The target is the toxin CcdB, from an unclassified member of the Xanthomonadales.
CcdB: MVIRRFDVYRNPEPRSTRSFPYLLVIQSELLDALPTVVVVPLVRTSMLGGRPAERLNPELIVDGEKVYMLTQQLGAVSIKSLTKYLSNLDAARDVITLALDFLFTGI
The starting antibody, heavy chain (HC) then light chain (LC), each numbered straight through from its first residue: VH: QVQLVQSGAEVKKPGASVKVSCKASGYTFTLPPIHWVRQAPGQGLEWIGEFITRDDRTNYNEKFKSKATMTVDTSTNTAYMELSSLRSEDTAVYYCASFLVDLDGSFKSYWGQGTLVTVSS VL: DIQMTQSPSSLSASVGDRVTITCSASSSVGSVYWYQQKPGKAPKLLIYDTDSLQSGVPSRFSGSGSGTDYTFTISSLQPEDIATYYCQQLDYIPLTFGQGTKVEIK

Predicted complex (target, then binder):
């Protein structure tokens, strides 16, 4: 199994699947020797309580569904836990990359 | 601090309609998704539906689809639920609530104080 | 629809007793939420995501479980814990609650 940057997987963790249904891979596939991968949780528009920050928390579309990227909540998961591939969001790479740049640099 | 404040108790006759309001305060941006839940006297909690403000979209429990109509007024941060063709079995406390994930990933649950709707001849 | 079935419907226990309430879902859910409700008040969230304690909630409250079977525990019952307790699932429309468990002091 090859995990690619901006792949979206179903969240395997035992949390409400309605709250955080998906994980967005932000780690480069060039790092394929690592047993973990860095991901960002995607939250449904029906569940988000706070105001999404313009650049930090962009709106994305996964299988026709609107979600927000909670960039500041990134974390690492085991590659083995990512079993249900849904799609790849490379088409939104500019928006995703701007969110990551803002998180890490403030620009 | 987020607060949900509901309109006061109502007494109605069978066949009438009632509109319950739920005003969000302490919320600095848009009205959050609002759920409506009822509790008949001595009974448990029953989900009626939700209004997802950001998407201008509703989901109803099929049981209540012909009974309840949910709307919002974003200019006043107020959600409304109208109950039509009231019957005695509609007597209950009606709550508005929000079940939300904050930007820090934590879960929050906010409830209004409840609105008693009494339907009697 | 996911039916949430609580057991027992009511219980009576002494101060200091361990109290256990179960919640069974008619099909698998991702997690459950536990609420405390006192007469005349709105429900108050105690446990979210099955086992996460809400801020300000005493540590005597806990939750566990997975799939269809979930448990809520009060390790040492206190007088202020007299209430009705509800489990809830948020994963599937319609959202559903258990029928409630009334907890009383002997």
């Amino acid at each position: 199994m090859v995990i690619r940057r901006f792949d979206v997987y179903r969240n395997p963790e035992p949390r409400s699947t309605r709250s955080f249904p998906y994980l967005l891979v932000i780690q480069s596939e060039l790092l394929d020797a690592l047993p973990t991968v860095v991901v960002v949780p995607l939250v449904r528009t029906s569940m988000l309580g706070g105001r999404p920050a313009e650049r930090l928390n962009p709106e994305l579309i996964v299988d026709g569904e609107k979600v927000y990227m909670l960039t500041q909540q990134l974390g690492a998961v085991s590659i083995k836990s990512l079993t249900k591939y849904l799609s790849n969001l490379d088409a939104a790479r500019d928006v995703i990359t701007l969110a990551l740049d803002f998180l890490f640099t403030g620009i | 601090q987020v607060q949900l404040v509901q309109s006061g108790a109502e007494v109605k006759k069978p066949g009438a309609s009632v509109k319950v309001s739920c005003k969000a305060s302490g919320y600095t941006f848009t009205l959050p998704p609002i759920h409506w839940v009822r509790q008949a006297p001595g009974q448990g909690l029953e989900w009626i539906g939700e209004f997802i403000t950001r998407d201008d979209r509703t989901n109803y429990n099929e049981k209540f689809k012909s009974k309840a109509t949910m709307t919002v007024d974003t200019s006043t941060n107020t959600a409304y639920m109208e109950l039509s063709s009231l019957r005695s079995e509609d007597t209950a406390v009606y709550y508005c609530a929000s079940f939300l994930v904050d930007l820090d990933g934590s879960f929050k649950s906010y409830w209004g104080q409840g609105t008693l709707v009494t339907v009697s001849s | 629809d996911i039916q949430m079935t609580q057991s027992p419907s009511s219980l009576s226990a002494s101060v200091g007793d361990r109290v256990t309430i179960t919640c069974s879902a008619s099909s698998s859910v991702g997690s459950v939420y536990w609420y405390q409700q006192k007469p005349g008040k709105a429900p108050k969230l105690l446990i979210y995501d099955t086992d996460s304690l809400q801020s300000g909630v005493p540590s005597r409250f806990s939750g566990s479980g997975s799939g269809t079977d979930y448990t809520f525990t009060i390790s040492s019952l206190q007088p202020e814990d007299i209430a009705t307790y509800y489990c809830q699932q948020l994963d599937y429309i319609p959202l559903t609650f258990g029928q409630g468990t009334k907890v009383e002091i002997k």
Every structure and every verdict on binding below is computed; none has been measured.

Problem: The parent sequence is, for now, the starting antibody. A candidate changes HC Pro33Asn in CDR-H1, HC Glu50Asn and HC Asp55Asn in CDR-H2, and LC Asp91Arg in CDR-L3. Would you expect these changes to help the binder engage CcdB?

Solution: No, they are predicted to hinder engagement badly, and the parent stays. In the parent, HC Glu50 forms a salt bridge with the target's Arg18, HC Asp55 hydrogen-bonds to its Thr45, LC Asp91 to its Thr17, and HC Pro33 packs against its Ser46. The candidate has no reliable predicted pose, so its own contacts can't be read. Losing negative charge near Arg18 probably hurts, though four changes share the result.

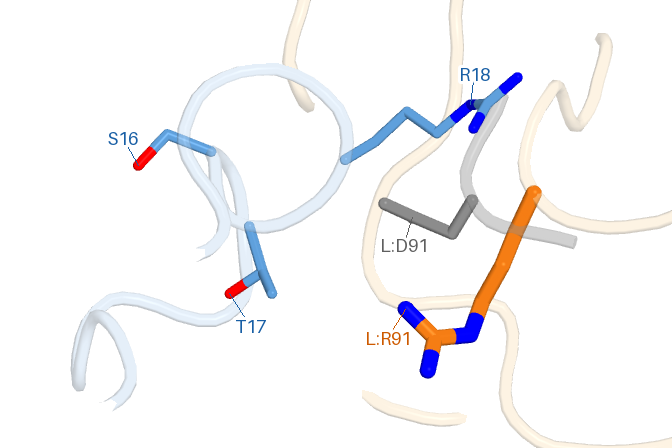
Close-up of LC Asp91Arg, with the old side chain in gray, the new one in orange and the target's Ser16, Thr17 and Arg18 in blue. Here and below, any dashes link polar atoms that lie close in one sampled model; the description keeps to bonds found in a majority of the models.

Problem: Rank this candidate against the parent sequence: HC Leu103Val in CDR-H3, with LC Leu90Phe and LC Asp91Ser in CDR-L3. Which is predicted to bind CcdB more strongly?

Solution: The parent, by a wide margin, so nothing is carried forward. There, HC Leu103 packs on the target's Leu48 while its backbone hydrogen-bonds to Gln72. LC Asp91 hydrogen-bonds to Thr17, and LC Leu90 only grazes Arg18. The candidate's pose is too uncertain to show what replaces these. Valine is smaller than leucine and may fill the space beside Leu48 less well, but the light-chain changes could matter just as much.

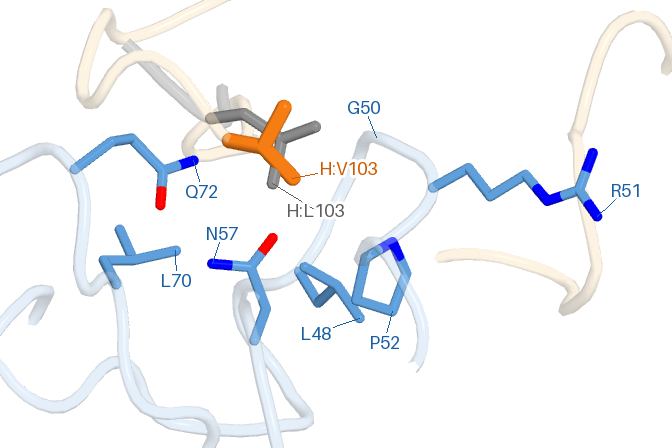
Close-up of HC Leu103Val with the target's Leu48, Gly50, Arg51, Pro52, Asn57, Leu70 and Gln72.

Problem: Take the same parent sequence and change HC Phe29Tyr and HC Pro33Tyr in CDR-H1, HC Asp55Gln in CDR-H2 and LC Leu90His in CDR-L3. Will CcdB be bound less tightly?

Solution: Yes, far less tightly, according to the prediction, and the parent is kept. Its HC Phe29 packs on the target's Arg51, HC Pro33 on Ser46, and HC Asp55 hydrogen-bonds to Thr45. None of this can be traced in the candidate, which lacks a dependable pose. One plausible cause is bulk: tyrosine is much larger than the proline it replaces at HC 33. The four changes can't be separated.

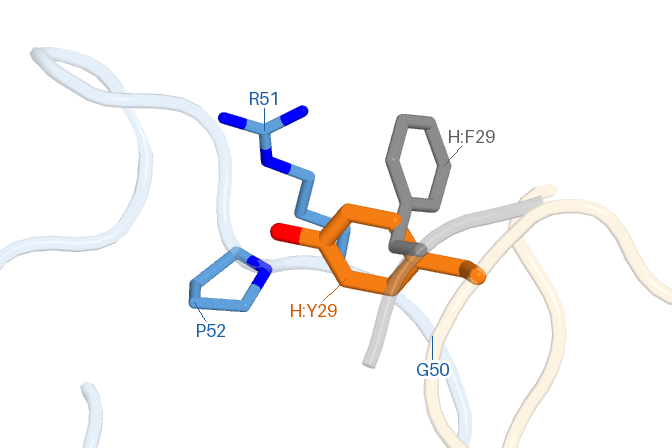
Close-up of HC Phe29Tyr near the target's Gly50, Arg51 and Pro52, with the variant laid onto the earlier design's pose.

Problem: Now a candidate with two changes: HC Gly105Ala in CDR-H3 and LC Asp49Tyr in CDR-L2. How would you describe their impact on binding?

Solution: Positive, most likely: the candidate is predicted to bind better, and both changes join the parent sequence. LC Asp49 packed only on the target's Arg15. LC Tyr49 packs on Arg15 and Ser16 and hydrogen-bonds to Ser19. HC Ala105 now packs on Phe20 and Gln73, which glycine merely brushed, although the backbone hydrogen bond from HC Asp104 to Gln73 is lost. The larger, aromatic tyrosine probably offers more surface to the target, but the two changes aren't tested apart.

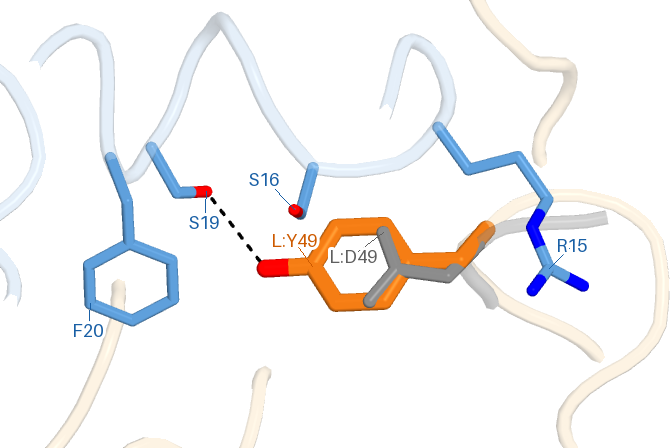
Close-up of LC Asp49Tyr with the target's Arg15, Ser16, Ser19 and Phe20.

Problem: From this new parent sequence, a candidate changes HC Arg54Lys in CDR-H2 and LC Tyr49Arg in CDR-L2. Would you expect that to help the binder engage CcdB?

Solution: No, it is predicted to hinder engagement, and the parent stands. HC Arg54 had hydrogen-bonded to the backbone of the target's Leu48 and Gly50; HC Lys54 instead lies close to Lys66, a like charge. LC Arg49 keeps Ser16 and Ser19 but no longer packs on Arg15. HC Asp55 also loses Thr45. The crowding of two positive charges at Lys66 may contribute, in this pose at least.

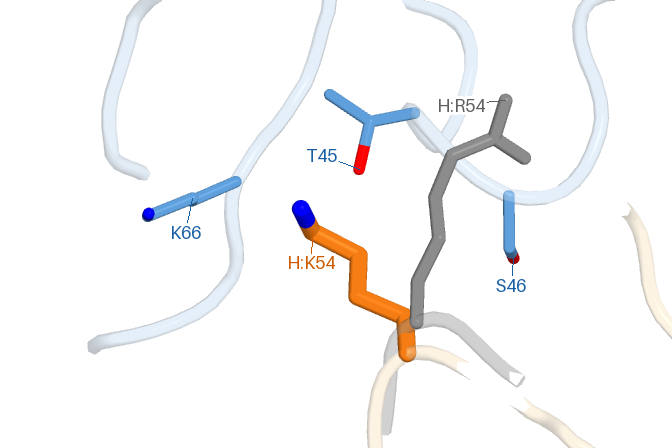
Close-up of HC Arg54Lys with the target's Thr45, Ser46 and Lys66, the old binder laid onto the new pose.

Problem: Rank the parent sequence against a candidate with HC Thr28Asn in CDR-H1, HC Phe107Val in CDR-H3, LC Tyr49Gln in CDR-L2 and LC Leu90Gly in CDR-L3. Which should bind more strongly?

Solution: The parent is predicted to be much the stronger, and it remains in place. Its LC Tyr49 touches the target's Arg15, Ser16 and Ser19, and its HC Phe107 packs on Met47. HC Thr28 has no lasting contact, and LC Leu90 only skims Arg18. The candidate's pose can't be trusted, so its contacts are unknown. Two aromatic side chains disappear at once, which probably costs packing surface, but no single change can be blamed.

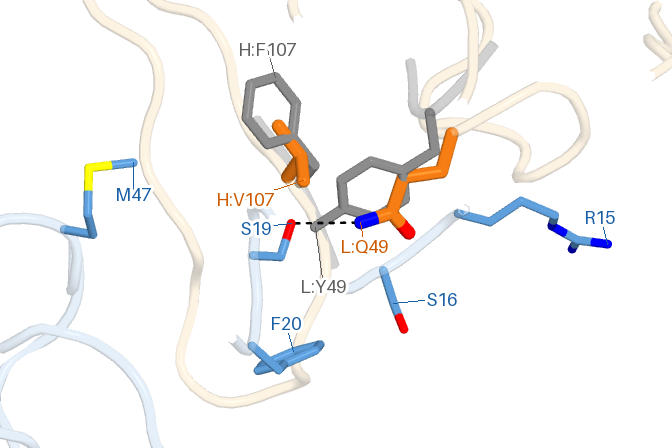
Close-up of LC Tyr49Gln and HC Phe107Val with the target's Arg15, Ser16, Ser19, Phe20 and Met47.

Problem: A candidate alters three CDR-H3 positions, HC Leu100Phe, HC Asp104Tyr and HC Ala105Ser, plus LC Ser31Gln in CDR-L1. Will CcdB be bound less tightly than by the parent sequence?

Solution: Yes, the prediction says far less tightly, so the parent is unchanged. Yet many contacts survive. HC Phe100 packs on the target's Gly49 as leucine did, and HC Ser105 keeps Phe20 and hydrogen-bonds to Gln73. HC Tyr104 touches Gln73 only lightly, like the aspartate before it. LC Gln31 still packs on Arg15 but loses a hydrogen bond to its backbone. These modest shifts don't explain so large a drop.

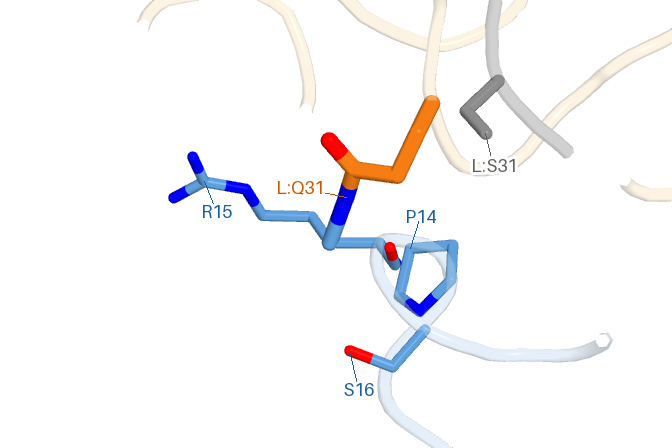
Close-up of LC Ser31Gln with the target's Pro14, Arg15 and Ser16.

Problem: Two changes in CDR-H3 make the next candidate: HC Asp104Thr and HC Phe107Asp. How would you describe their impact on binding?

Solution: Negative, most likely, and strongly so; the parent sequence is retained. In it, HC Phe107 packs on the target's Met47, while HC Asp104 makes only slight contact with Gln73. No convincing pose is predicted for the candidate. Aspartate puts a negative charge where an aromatic ring had met an oily methionine, a poor exchange on general grounds. How much HC Thr104 adds to the damage is unknown.

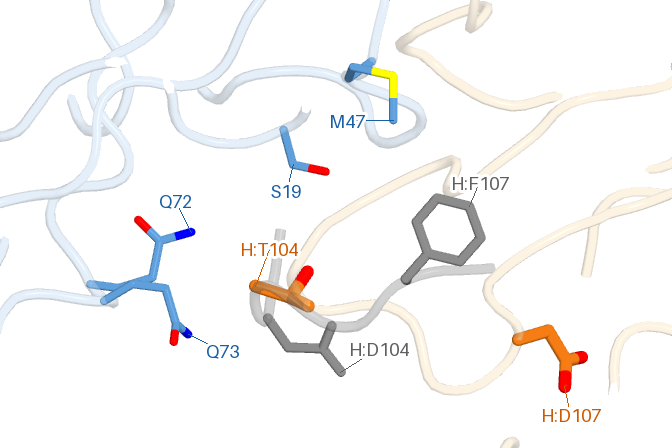
Close-up of HC Phe107Asp and HC Asp104Thr near the target's Ser19, Met47, Gln72 and Gln73, with the variant laid onto the earlier design's pose.

Problem: Next come HC Arg54Lys in CDR-H2, HC Leu100Tyr in CDR-H3 and LC Gly30Ser in CDR-L1, all made on the parent sequence. Would you expect them to help the binder engage CcdB?

Solution: Yes, they are predicted to help, and all three enter the parent. LC Ser30 packs on the target's Ser16 and Thr17 and hydrogen-bonds to both the backbone and side chain of Thr17, where glycine made only slight contacts nearby. HC Tyr100 packs on Gly49, as leucine did. HC Lys54 gives up arginine's hydrogen bonds and rests lightly near Thr45 and Tyr68. The new polar side chain at LC 30 is the likeliest source of the gain, though it isn't isolated.

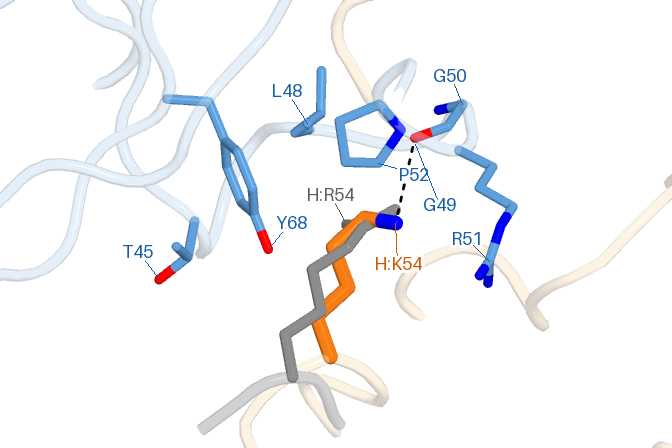
Close-up of HC Arg54Lys with the target's Thr45, Leu48, Gly49, Gly50, Arg51, Pro52 and Tyr68.

Problem: Rank the updated parent sequence against a candidate carrying HC Pro33Arg in CDR-H1, HC Asp104Ala in CDR-H3 and LC Tyr33Phe in CDR-L1. Which is predicted to bind more strongly?

Solution: The parent, by far, and it is kept. The loss comes despite added contacts: HC Arg33 hydrogen-bonds to the target's Ser46 and packs on Ser46 and Met47, and LC Asp51 gains a salt bridge with Arg15. But HC Arg33 also brings its positive charge close to the target's Arg18, and that repulsion may outweigh the gains. HC Ala104 still only grazes Gln73, and LC Phe33 loses a faint touch on Ser16.

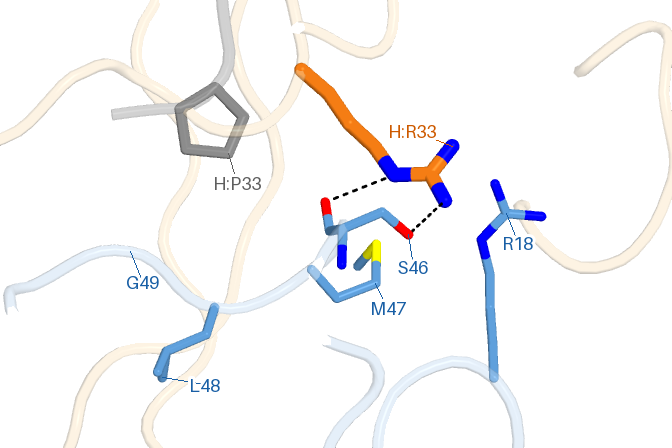
Close-up of HC Pro33Arg with the target's Arg18, Ser46, Met47, Leu48 and Gly49.

Problem: A candidate has two light-chain changes, LC Tyr49Arg in CDR-L2 and LC Asp91Asn in CDR-L3. Will CcdB be bound less tightly?

Solution: Yes, far less tightly by prediction, so the parent sequence holds. Its LC Tyr49 packs on the target's Arg15, Ser16 and Phe20, and its LC Asp91 lies loosely beside Ser16, Thr17 and Arg18. The candidate's placement is too doubtful for its contacts to be read. Both changes make the binder more positive near a target surface that already carries Arg15 and Arg18, which is probably unfavorable.

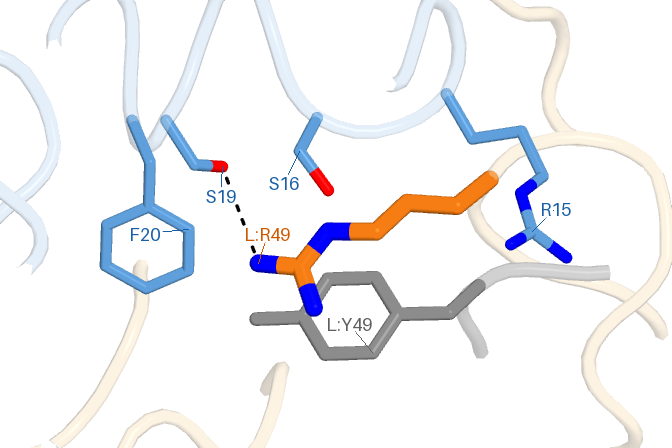
Close-up of LC Tyr49Arg with the target's Arg15, Ser16, Ser19 and Phe20.

Problem: Suppose two positions go back to their starting residues: HC Lys54Arg in CDR-H2 and LC Tyr49Asp in CDR-L2. How would you describe the impact on binding?

Solution: Negative, most likely; the candidate is predicted to be worse, and the parent sequence stays. HC Arg54 regains plenty, with hydrogen bonds to the backbone of the target's Thr45, Leu48 and Gly50 and packing on Thr45 and Tyr68. LC Asp49, however, packs only on Arg15, giving up Ser16 and Phe20. The lost aromatic surface at LC 49 may cost more than the arginine returns.

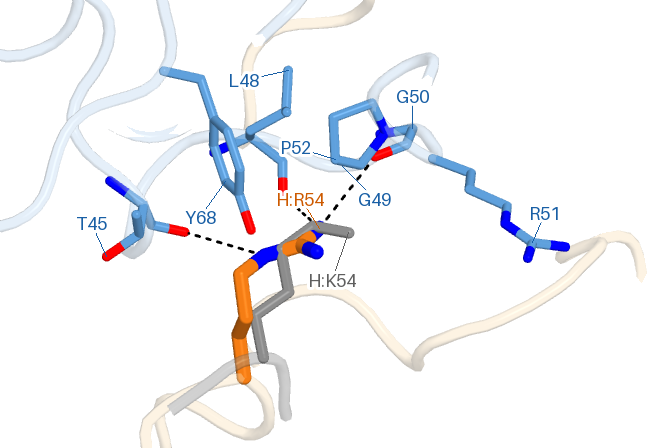
Close-up of HC Lys54Arg with the target's Thr45, Leu48, Gly49, Gly50, Arg51, Pro52 and Tyr68.

Problem: Two charged residues of CDR-H2 become neutral in this candidate: HC Asp55Gln and HC Arg57Gln. Would you expect the binder to engage CcdB better than the parent sequence does?

Solution: No, the changes are predicted to hinder engagement, and neither is adopted. HC Gln55 packs on the target's Thr45 but loses aspartate's hydrogen bond to it, and HC Gln57 drops a slight contact with the same residue. Elsewhere, HC Glu50 loses its salt bridge with Arg18, and LC Tyr49 swaps packing on Phe20 for a hydrogen bond to Ser19. The broken charge pair is a reasonable suspect.

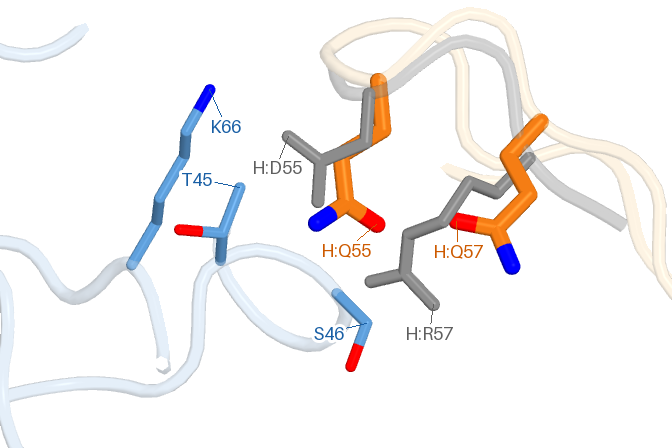
Close-up of HC Asp55Gln and HC Arg57Gln with the target's Thr45, Ser46 and Lys66.

Problem: Rank the parent sequence against a candidate with HC Asp102Asn in CDR-H3 and LC Leu95Val in CDR-L3. Which should bind more strongly?

Solution: Neither; they are predicted to be about equal, and the parent is left as it was. HC Asp102 only skims the target's Gly50 and Leu70, and HC Asn102 is just as loosely placed by Leu48 and Gly50. LC Val95, like leucine, scarcely reaches Arg18. Both residues probably sit too far out of the main contacts for modest changes to matter.

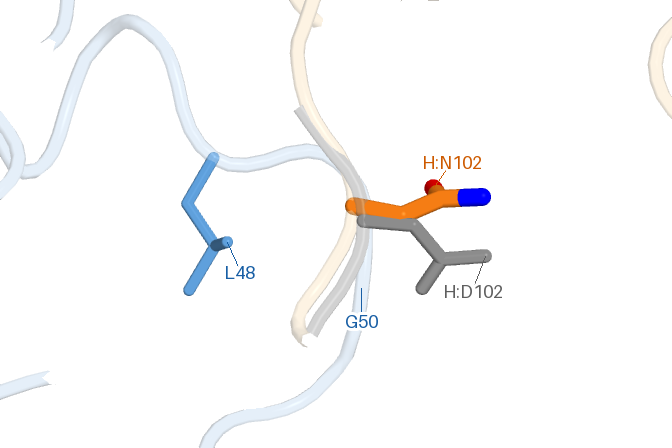
Close-up of HC Asp102Asn with the target's Leu48 and Gly50.

Problem: Now three positions return to their starting residues: HC Ala105Gly in CDR-H3, LC Ser30Gly in CDR-L1 and LC Tyr49Asp in CDR-L2. Will CcdB be bound less tightly?

Solution: Yes, far less tightly, the prediction says, and the parent sequence survives. LC Gly30 loses serine's hydrogen bonds to the target's Thr17, LC Asp49 loses the packing on Ser16 and Phe20, and HC Gly105 only brushes Phe20 and Gln73. New packing by HC Phe29 on Gly50 and LC Ser31 on Arg15 doesn't make up for this. Smaller side chains probably leave less surface in contact, but the three shares can't be told apart.

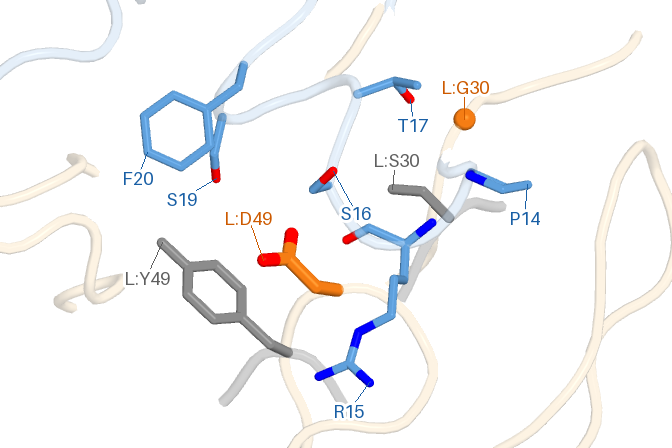
Close-up of LC Ser30Gly and LC Tyr49Asp with the target's Pro14, Arg15, Ser16, Thr17, Ser19 and Phe20.

Problem: A candidate combines HC Phe29Trp in CDR-H1, HC Arg57Glu in CDR-H2, HC Phe99Leu in CDR-H3 and LC Ile93Leu in CDR-L3. How would you describe the impact on binding?

Solution: Positive, most likely: it is predicted to bind better, and all four changes are carried forward. HC Phe29 had barely met the target's Arg51, whereas HC Trp29 packs on Gly49, Gly50, Arg51, Pro52 and Tyr68. The other three new residues make slight contacts or none. LC Asp91 also gains a hydrogen bond to the backbone of Thr17. Tryptophan's broad aromatic surface is the likeliest reason, though the change isn't tested alone.

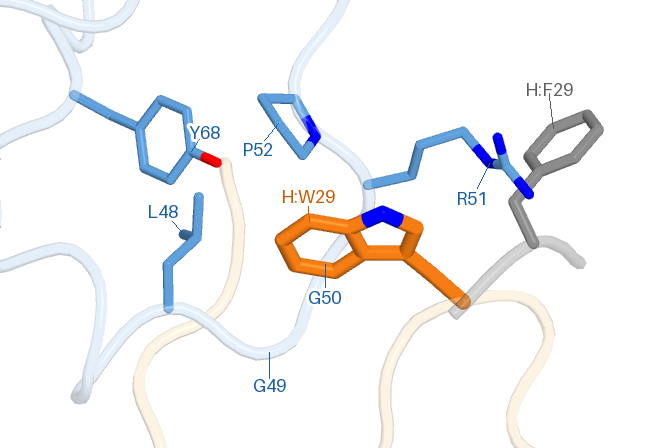
Close-up of HC Phe29Trp with the target's Leu48, Gly49, Gly50, Arg51, Pro52 and Tyr68.

This last candidate is the overall best, predicted to bind far better than the starting antibody. It carries HC Phe29Trp, Arg54Lys, Arg57Glu, Phe99Leu, Leu100Tyr and Gly105Ala, with LC Gly30Ser, Asp49Tyr and Ile93Leu.
The final sequence: VH: QVQLVQSGAEVKKPGASVKVSCKASGYTWTLPPIHWVRQAPGQGLEWIGEFITKDDETNYNEKFKSKATMTVDTSTNTAYMELSSLRSEDTAVYYCASLYVDLDASFKSYWGQGTLVTVSS VL: DIQMTQSPSSLSASVGDRVTITCSASSSVSSVYWYQQKPGKAPKLLIYYTDSLQSGVPSRFSGSGSGTDYTFTISSLQPEDIATYYCQQLDYLPLTFGQGTKVEIK

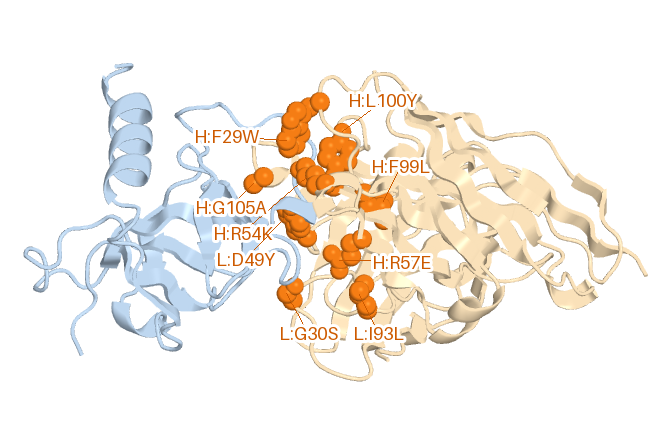
The whole final complex, with the target in pale blue, the binder in pale orange and the side chains that differ from the start as orange spheres.

What does CcdB want from a binder? The predictions favor broad aromatic side chains at two places: tryptophan at HC 29, over the target's Gly49 to Pro52, and tyrosine at LC 49, beside Arg15, Ser16 and Phe20. Arginine, glutamine and aspartate at LC 49 all appear in weaker candidates, always with other changes. They also favor a small polar serine at LC 30 to hydrogen-bond with Thr17, and negative charge at HC 50 to pair with Arg18. Aspartate looks worth keeping at HC 55 and LC 91, leucine at HC 103 and small alanine at HC 105. HC Val101, never changed, holds Met47 and Gly49 through its backbone.

Avoid adding positive charge near Arg15, Arg18 or Lys66, and be wary of replacing HC Pro33 or HC Phe107, since every candidate that does so is predicted to do far worse. HC 54 remains open: lysine appears in both a weaker and a stronger candidate. Because changes nearly always came in groups, these are leanings to test one at a time.